# Nanobody design against UPF0235 protein E6J61_01705

The target is UPF0235 protein E6J61_01705 from a Deltaproteobacteria bacterium, and the binder is a nanobody. Residues are numbered sequentially along each chain as shown.

Target sequence: MGNDLELRIRAQPGARQTEVNGLHGELLKIRVRARAIEGAANEALLEFLADELQVPRGRCELVSGEKHREKRILVREAPRAHCESVLARWAAQGRTSS

Starting design: QVQLQESGGGLVQTGGSLRLSCKASGRTFIIATMAWSRQAPGKQREFVASIKRRDGKTYYSGSVKGRFTVSRDNAKETVYLQMNDLKPEDSAVYYCAARLFGLTWPSGGNYDYWGRGTQVTVSS

Every structure and outcome below is computed by a model, and none has been checked by experiment.

## CDR1 and the CDR3 backbone

In round 1, Phe29Ser/Gly102Pro is predicted to make binding weaker. The best design so far remains the starting one. There, binder Phe29 in CDR1 sits against Ala88 on a target helix, and Gly102 in CDR3 forms backbone-backbone hydrogen bonds with target Arg8 and Glu26. The model cannot place either new residue reliably, so their contacts are unknown. Proline has no backbone N–H, which may disturb the pairing at 102, but the round does not separate the two substitutions.

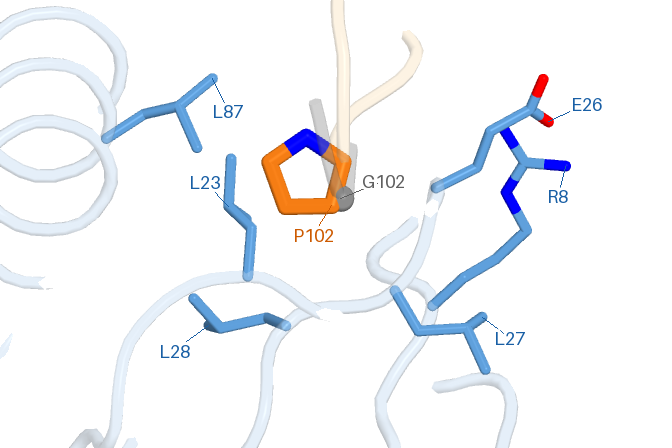
Close-up of Gly102Pro, with the old side chain in gray, the new one in orange and target residues including Arg8, Glu26 and Leu28 in blue. Dashes in these pictures mark polar contacts in a single prediction; only those that persist from model to model count as bonds in the text.

Round 2 combines Phe29Leu/Ala32Val/Thr104Pro. Put simply, this trio is predicted to make the binder stick to the target less tightly, and it is not carried forward. Phe29 again starts against Ala88, while Ala32 in CDR1 touches Glu26. Thr104 in CDR3 pairs backbone to backbone with Glu6 and hydrogen-bonds to Arg8. No trustworthy position emerges for the replacements. Proline's missing N–H may again be a problem, this time at 104, though any of the three could be responsible.

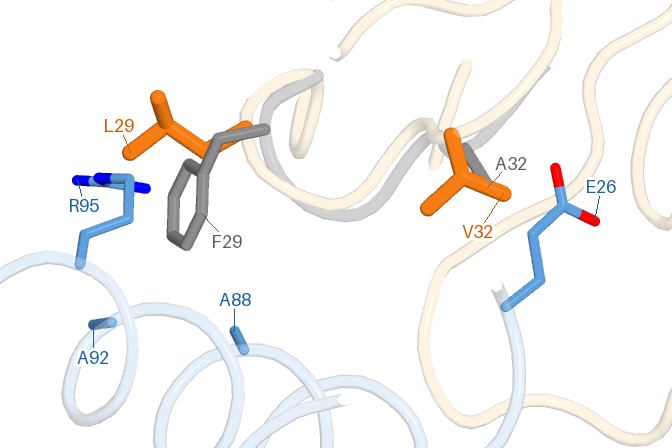
Close-up of Phe29Leu and Ala32Val, laid onto the earlier design's pose, with target residues Glu26, Ala88, Ala92 and Arg95.

Round 3 changes one residue, Gly102Ser. For binding to the target, this substitution is predicted to be detrimental, so the best design so far stays put. Gly102 contributes its backbone hydrogen bonds with Arg8 and Glu26, and the modelled position of Ser102 is too uncertain to show whether they survive. Serine's extra bulk may be awkward here, but the contacts do not explain the result.

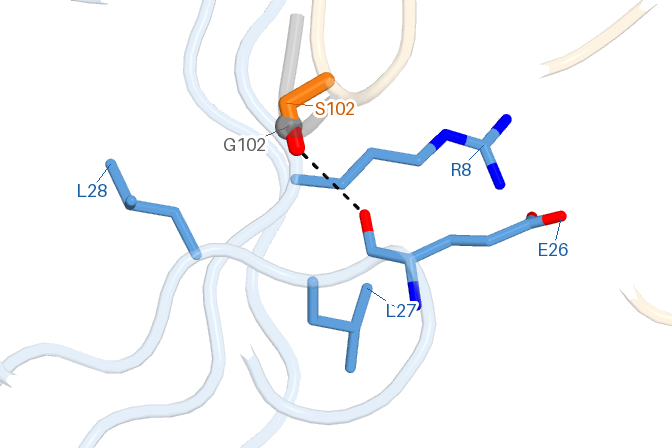
Close-up of Gly102Ser, with target residues Arg8, Glu26, Leu27 and Leu28.

Round 4 pairs Ala32Ile/Tyr113His. For this variant, the predicted strength of binding shrinks, and the pair is dropped. Ala32 rests on Glu26. Tyr113, near the end of CDR3, both hydrogen-bonds to Glu84 on the target helix and lies against it. Neither new side chain has a dependable modelled position. Isoleucine is much larger than alanine and may crowd Glu26, but the histidine could equally be at fault.

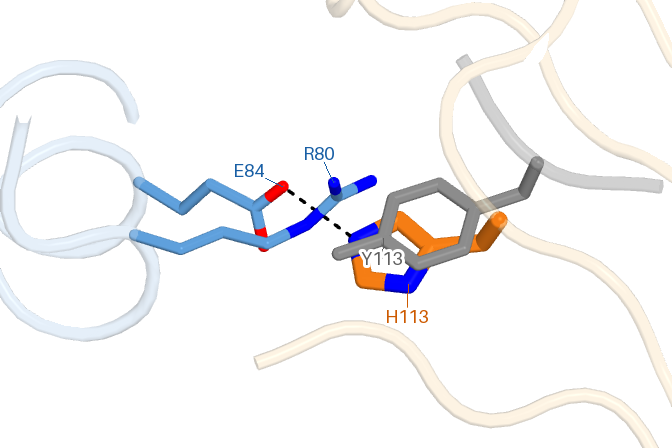
Close-up of Tyr113His, with target residues Arg80 and Glu84.

## CDR3 position 106 and the Leu23 contact

Round 5 is a single substitution, Pro106Leu. In silico, the variant's affinity improves over the best design so far, and it becomes the new best. Pro106 in CDR3 touches only Leu5 of the target. Leu106 keeps that contact, reaches Asp4 and adds a backbone-backbone hydrogen bond with it. Leucine has the backbone N–H that proline lacks, which plausibly helps. Elsewhere, Arg27 gains a hydrogen bond to Ser85 and Lys52 a contact with Glu26, while Leu103 loses its contact with Leu5.

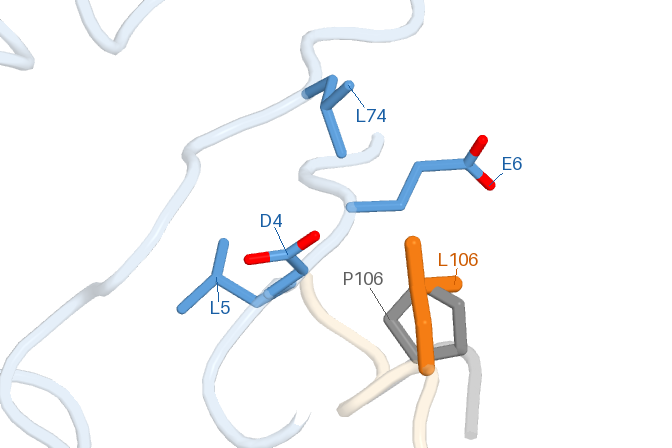
Close-up of Pro106Leu, with target residues Asp4, Leu5, Glu6 and Leu74.

In round 6, Arg27Glu/Phe101Trp/Tyr113Asp is predicted to make binding much weaker, and the design with Leu106 remains the best so far. In that design Arg27 hydrogen-bonds to Ser85 and lies against it, Phe101 covers Leu23 and Glu26, and Tyr113 holds Glu84. The model settles on no clear arrangement for the three new residues. Two of them are acidic, and Asp113 would replace a tyrosine beside the acidic Glu84, so charge repulsion is a plausible contributor.

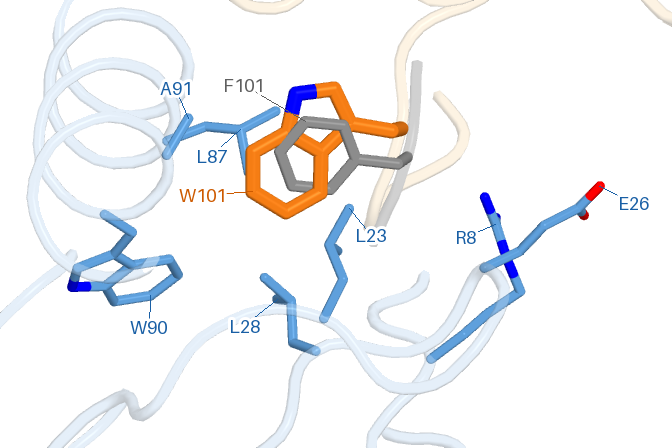
Close-up of Phe101Trp, with target residues including Leu23, Glu26, Leu87 and Trp90.

Round 7 tries Arg27Pro/Leu100Ile/Phe101Ile. Put simply, this combination is predicted to make the binder stick to the target far less tightly, and it is set aside. Pro27 loses both contacts with Ser85 and merely grazes Ala88. Ile100 keeps Leu100's backbone hydrogen bond to Arg8 and its contact with Leu87 but gives up Glu84, while Ile101 still meets Leu23 and Glu26. Around them, Phe29 and Ile30 lose Ala88 and Lys52 loses Glu26, although Leu103 regains Leu5. Losing arginine's polar reach at 27 may matter, but the blame cannot be divided.

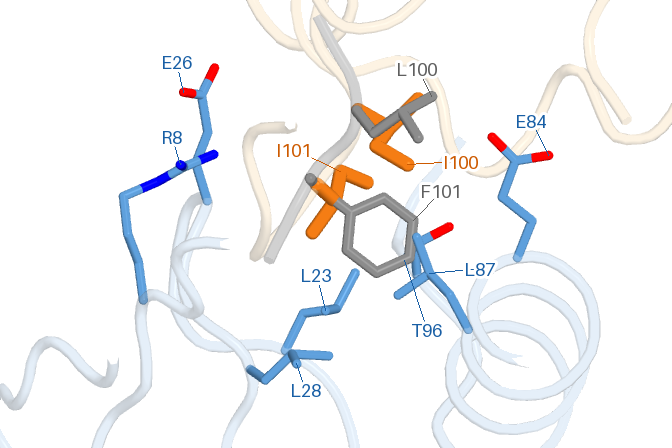
Close-up of Phe101Ile and Leu100Ile, with target residues including Leu23, Glu26, Glu84 and Leu87.

## The target helix and Glu26

Round 8 brings in Phe29Ile/Thr33Arg. For binding to the target, this pair is predicted to be beneficial, and it is carried forward. Phe29 touches Ala88 and Ala91, and Ile29 extends that contact to Ala92. Thr33's hydrogen bond to Glu26 gives way to a salt bridge from Arg33. Opposite charges offer a sensible reason for a gain at 33, but the two changes are not tested apart. Arg27 and Ile30 also pick up Glu84, and Leu103 picks up Leu5. In exchange, Arg27 loses its hydrogen bond to Ser85, Lys52 its firm contact with Glu26, and Asp112 a backbone hydrogen bond to Arg80.

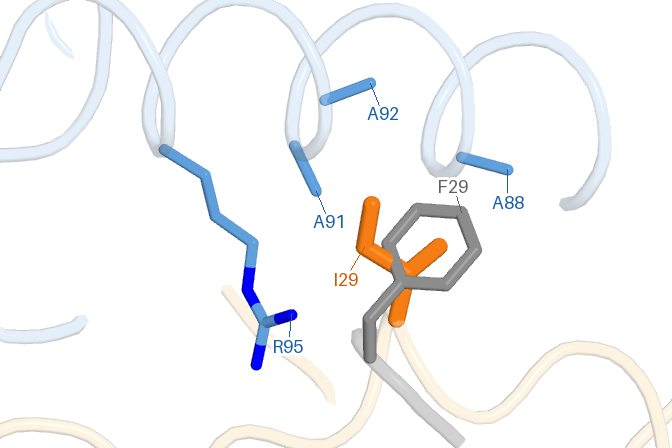
Close-up of Phe29Ile, with target residues Ala88, Ala91, Ala92 and Arg95.

Round 9 makes one change in CDR2, Lys52Arg. For this variant, the predicted strength of binding persists at about the same level, and the substitution is not kept. Lys52 only brushes Glu26, while Arg52 makes a fuller contact with it. Both side chains are positively charged, which may be why the exchange matters so little.

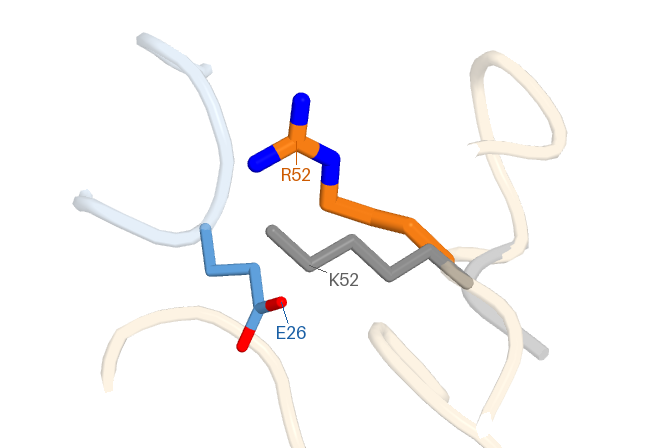
Close-up of Lys52Arg, with target residue Glu26.

## The hydrophobic contacts of CDR3 and CDR2

Round 10 tests Phe101Leu/Leu103Arg. In silico, the variant's affinity declines sharply relative to the best design so far, which is left unchanged. Phe101 lies over Leu23 and Glu26, and Leu103 sits among three target leucines, Leu5, Leu7 and Leu87. The replacements have no reliable modelled contacts. Putting a charged arginine into that greasy setting is a likely cost, although the change at 101 may add to it.

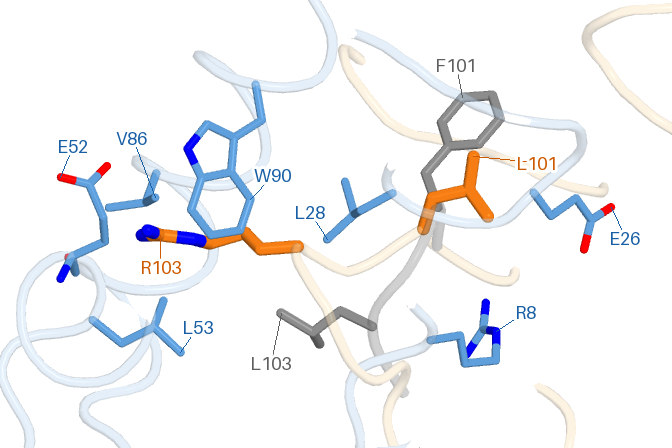
Close-up of Leu103Arg and Phe101Leu, laid onto the earlier design's pose, with target residues including Arg8, Glu26, Leu28 and Trp90.

In round 11, Arg54Thr/Leu103Lys is predicted to make binding much weaker, and neither change is retained. Arg54 in CDR2 rests on Leu23, while Leu103 occupies the same trio of leucines as before. Once more, the new side chains cannot be located with confidence. Lysine, like arginine, brings a positive charge to a hydrophobic spot, which is a reasonable explanation, but the contribution of Thr54 is unknown.

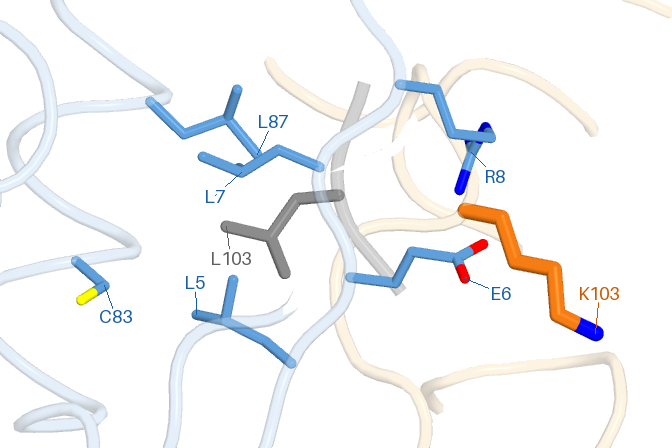
Close-up of Leu103Lys, laid onto the earlier design's pose, with target residues including Leu5, Leu7, Arg8 and Leu87.

Round 12 joins Lys52Arg/Arg54Leu/Thr104Arg. Put simply, this trio is predicted to make the binder stick to the target more tightly, and it becomes the best design so far. Arg52 again makes fuller contact with Glu26. Leu54 keeps the contact with Leu23, now as one hydrophobic side chain against another. Arg104 preserves the backbone pairing with Glu6 and adds a salt bridge to it, but the hydrogen bond from 104 to Arg8 disappears, as does Leu100's backbone hydrogen bond to Arg8. Since Lys52Arg alone changes little in round 9, the gain probably comes from the other two substitutions or from the combination.

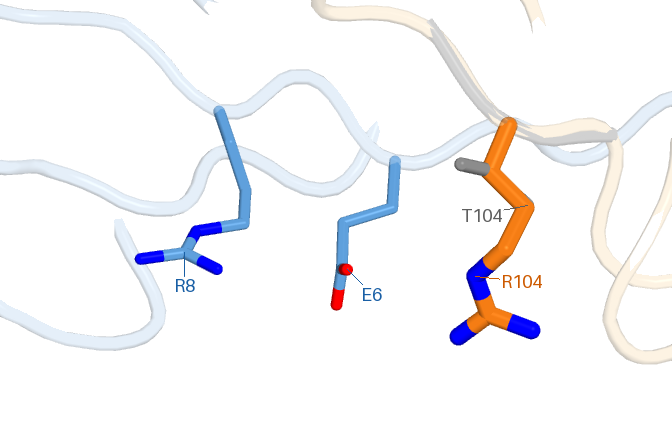
Close-up of Thr104Arg, with target residues Glu6 and Arg8.

## Charged and aromatic anchors

Round 13 combines Arg33Asn/Phe101Val/Leu106Arg. For binding to the target, the combination is predicted to be strongly detrimental, and it goes no further. Asn33 loses the salt bridge and hardly meets Glu26, while Val101 keeps Leu23 and Glu26. Arg106 retains the backbone pairing with Asp4 and gains a salt bridge with Glu6, but it loses Leu5 and comes near the like-charged Arg72. The whole binder shifts, and Arg27 loses Glu84, Ser85 and Ala88. Asparagine has no charge to offer Glu26, a plausible part of the loss, but not one this round isolates.

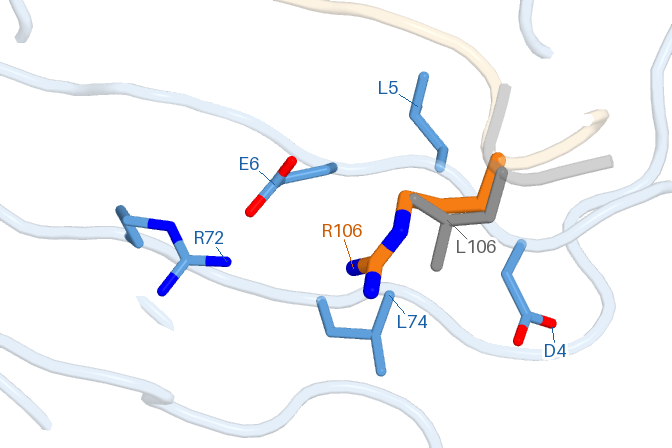
Close-up of Leu106Arg, with target residues Asp4, Leu5, Glu6, Arg72 and Leu74.

Round 14 tries Arg33Tyr/Trp105Glu. For this variant, the predicted strength of binding shrinks greatly, and the previous best is kept. Arg33 has its salt bridge with Glu26. Trp105 is the broadest contact in CDR3, covering Asn3, Asp4, Leu5, Ala78, Arg80, Cys83 and Glu84, with a hydrogen bond to Glu84 as well. The model finds no dependable placement for either replacement. Glutamate lacks tryptophan's large aromatic surface and carries the same charge as Asp4 and Glu84, so it is a likely, though unproven, culprit.

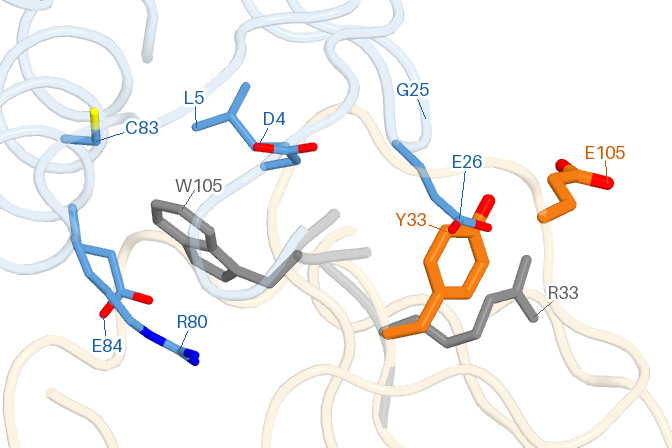
Close-up of Trp105Glu and Arg33Tyr, laid onto the earlier design's pose, with target residues including Asp4, Glu26, Arg80 and Glu84.

Round 15 pairs Phe101Tyr/Gly102Lys. In silico, the variant's affinity declines severely relative to the best design so far, and both changes are discarded. Phe101 covers Leu23 and Glu26, and Gly102 still holds its backbone pairing with Arg8 and Glu26. What the new residues touch is unclear. Lysine is far bulkier than glycine, which may disturb that pairing, but Tyr101 cannot be ruled out.

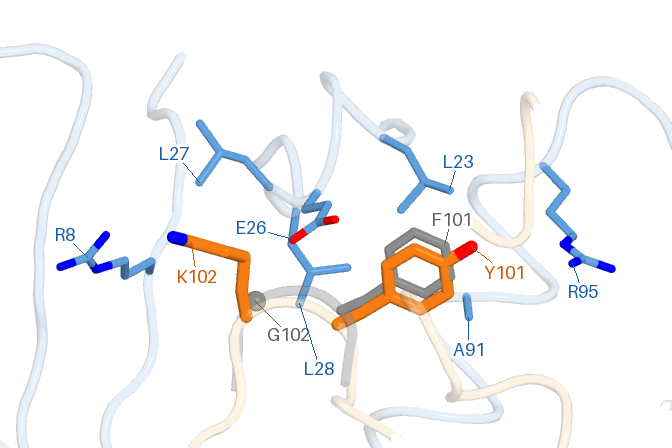
Close-up of Gly102Lys and Phe101Tyr, with target residues including Arg8, Leu23, Glu26 and Leu28.

## CDR3 from position 102 to 113

In round 16, Gly102Ser/Asp112Thr is predicted to make binding stronger, and the pair is carried forward. Ser102 keeps the backbone pairing with Arg8 and Glu26. Its side chain adds hydrogen bonds to the backbone of Arg8 and Leu28 and a contact with Leu28. At 112, a glancing touch on Arg80 becomes one on Glu84, and Ile30 loses Glu84. Serine's small polar side chain offers a plausible reason, yet the same substitution alone is unfavorable in round 3. The altered background or Thr112 may account for the difference; the contacts do not settle it.

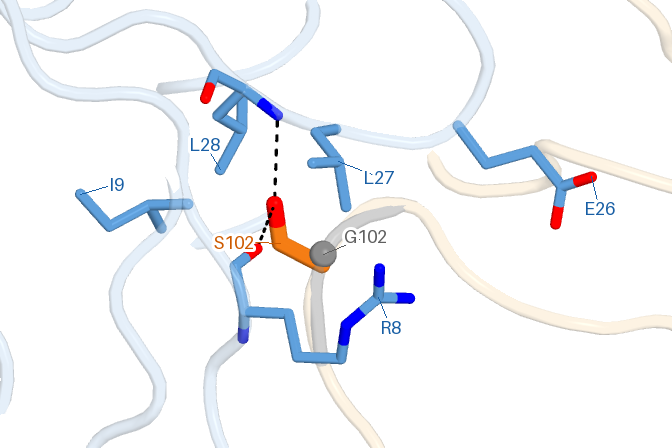
Close-up of Gly102Ser, with target residues Arg8, Ile9, Glu26, Leu27 and Leu28.

Round 17 tests Leu103Phe/Ser107Thr/Tyr113Gln. Put simply, this trio is predicted to make the binder stick to the target much less tightly, so the round 16 design stands. Leu103 contacts Leu5, Leu7 and Leu87. The side chain of Ser107 hydrogen-bonds to the backbone of Gly2 and touches that residue, and Tyr113 keeps its hold on Glu84. None of the replacements settles into a reliable position. Phenylalanine is still hydrophobic but larger than leucine, so a poor fit at 103 is possible, with the other two changes equally open to suspicion.

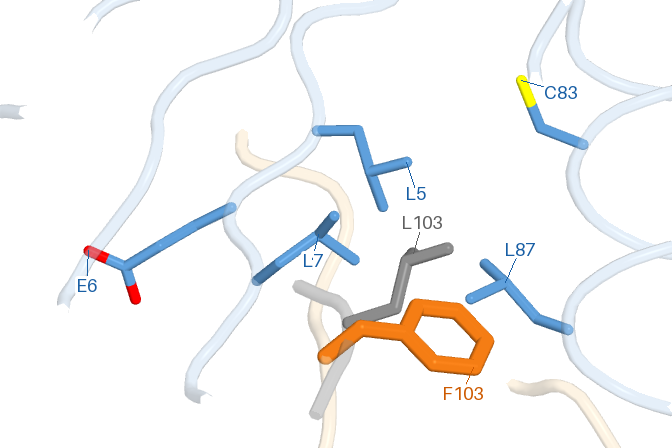
Close-up of Leu103Phe, with target residues Leu5, Glu6, Leu7, Cys83 and Leu87.

Round 18 examines Arg104Thr by itself. For binding to the target, this substitution is predicted to be roughly neutral, and it is not adopted. Thr104 keeps the backbone pairing with Glu6 but loses arginine's salt bridge to it, and binder Arg99 now lies close to the like-charged Arg8. The salt bridge therefore seems to add little overall, perhaps because the backbone pairing does most of the work at this position.

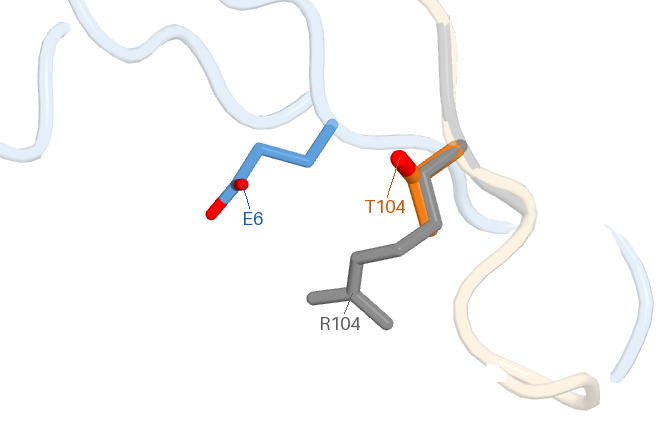
Close-up of Arg104Thr, with target residue Glu6.

The overall best is the design from round 16, which is predicted to bind far more strongly than the starting design.

Final design: QVQLQESGGGLVQTGGSLRLSCKASGRTIIIARMAWSRQAPGKQREFVASIRRLDGKTYYSGSVKGRFTVSRDNAKETVYLQMNDLKPEDSAVYYCAARLFSLRWLSGGNYTYWGRGTQVTVSS

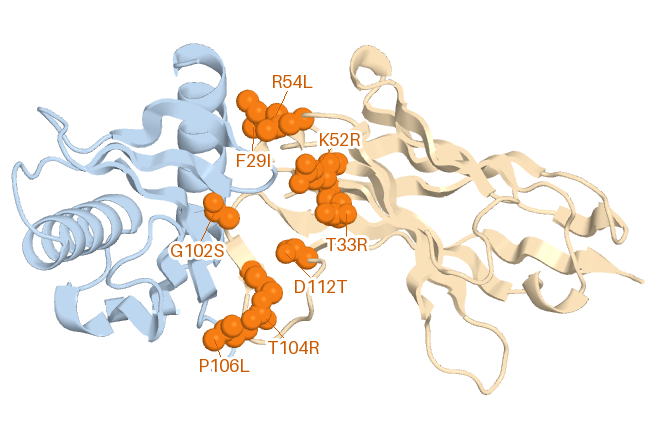
The whole final complex, with the target in pale blue, the binder in pale orange and the side chains that differ from the start as orange spheres.

## What this target wants from a binder

The predictions favor a CDR3 that pairs with the target through its backbone and fills the spaces between with hydrophobic side chains. Leucine at 106 has the clearest support, since it is tested alone; proline there is less favorable. Leu103 belongs among Leu5, Leu7 and Leu87, where arginine, lysine and phenylalanine all appear in much weaker combinations. Trp105 and Tyr113 are best left aromatic, and acidic replacements near Glu84 look risky. Phe101 is also worth keeping over Leu23, although none of its five replacements is tested alone.

Glu26 calls for positive charge. Arg33 supplies it in the final design, alongside Arg99, and Arg52 adds a contact, though lysine at 52 does about as well. On the helix, isoleucine at 29 suits the alanines around Ala88, while serine and leucine there appear only in weaker combinations. Ala32 should probably stay small. Arg27 is worth preserving, and leucine at 54 is a promising match for Leu23, with its own share of the gain unproven.

Two positions call for caution. At 102, proline and lysine look unfavorable, while serine depends on its surroundings. At 104, threonine and arginine are nearly interchangeable in the final design, so the backbone pairing with Glu6 seems to matter more than the side chain, and proline is best avoided.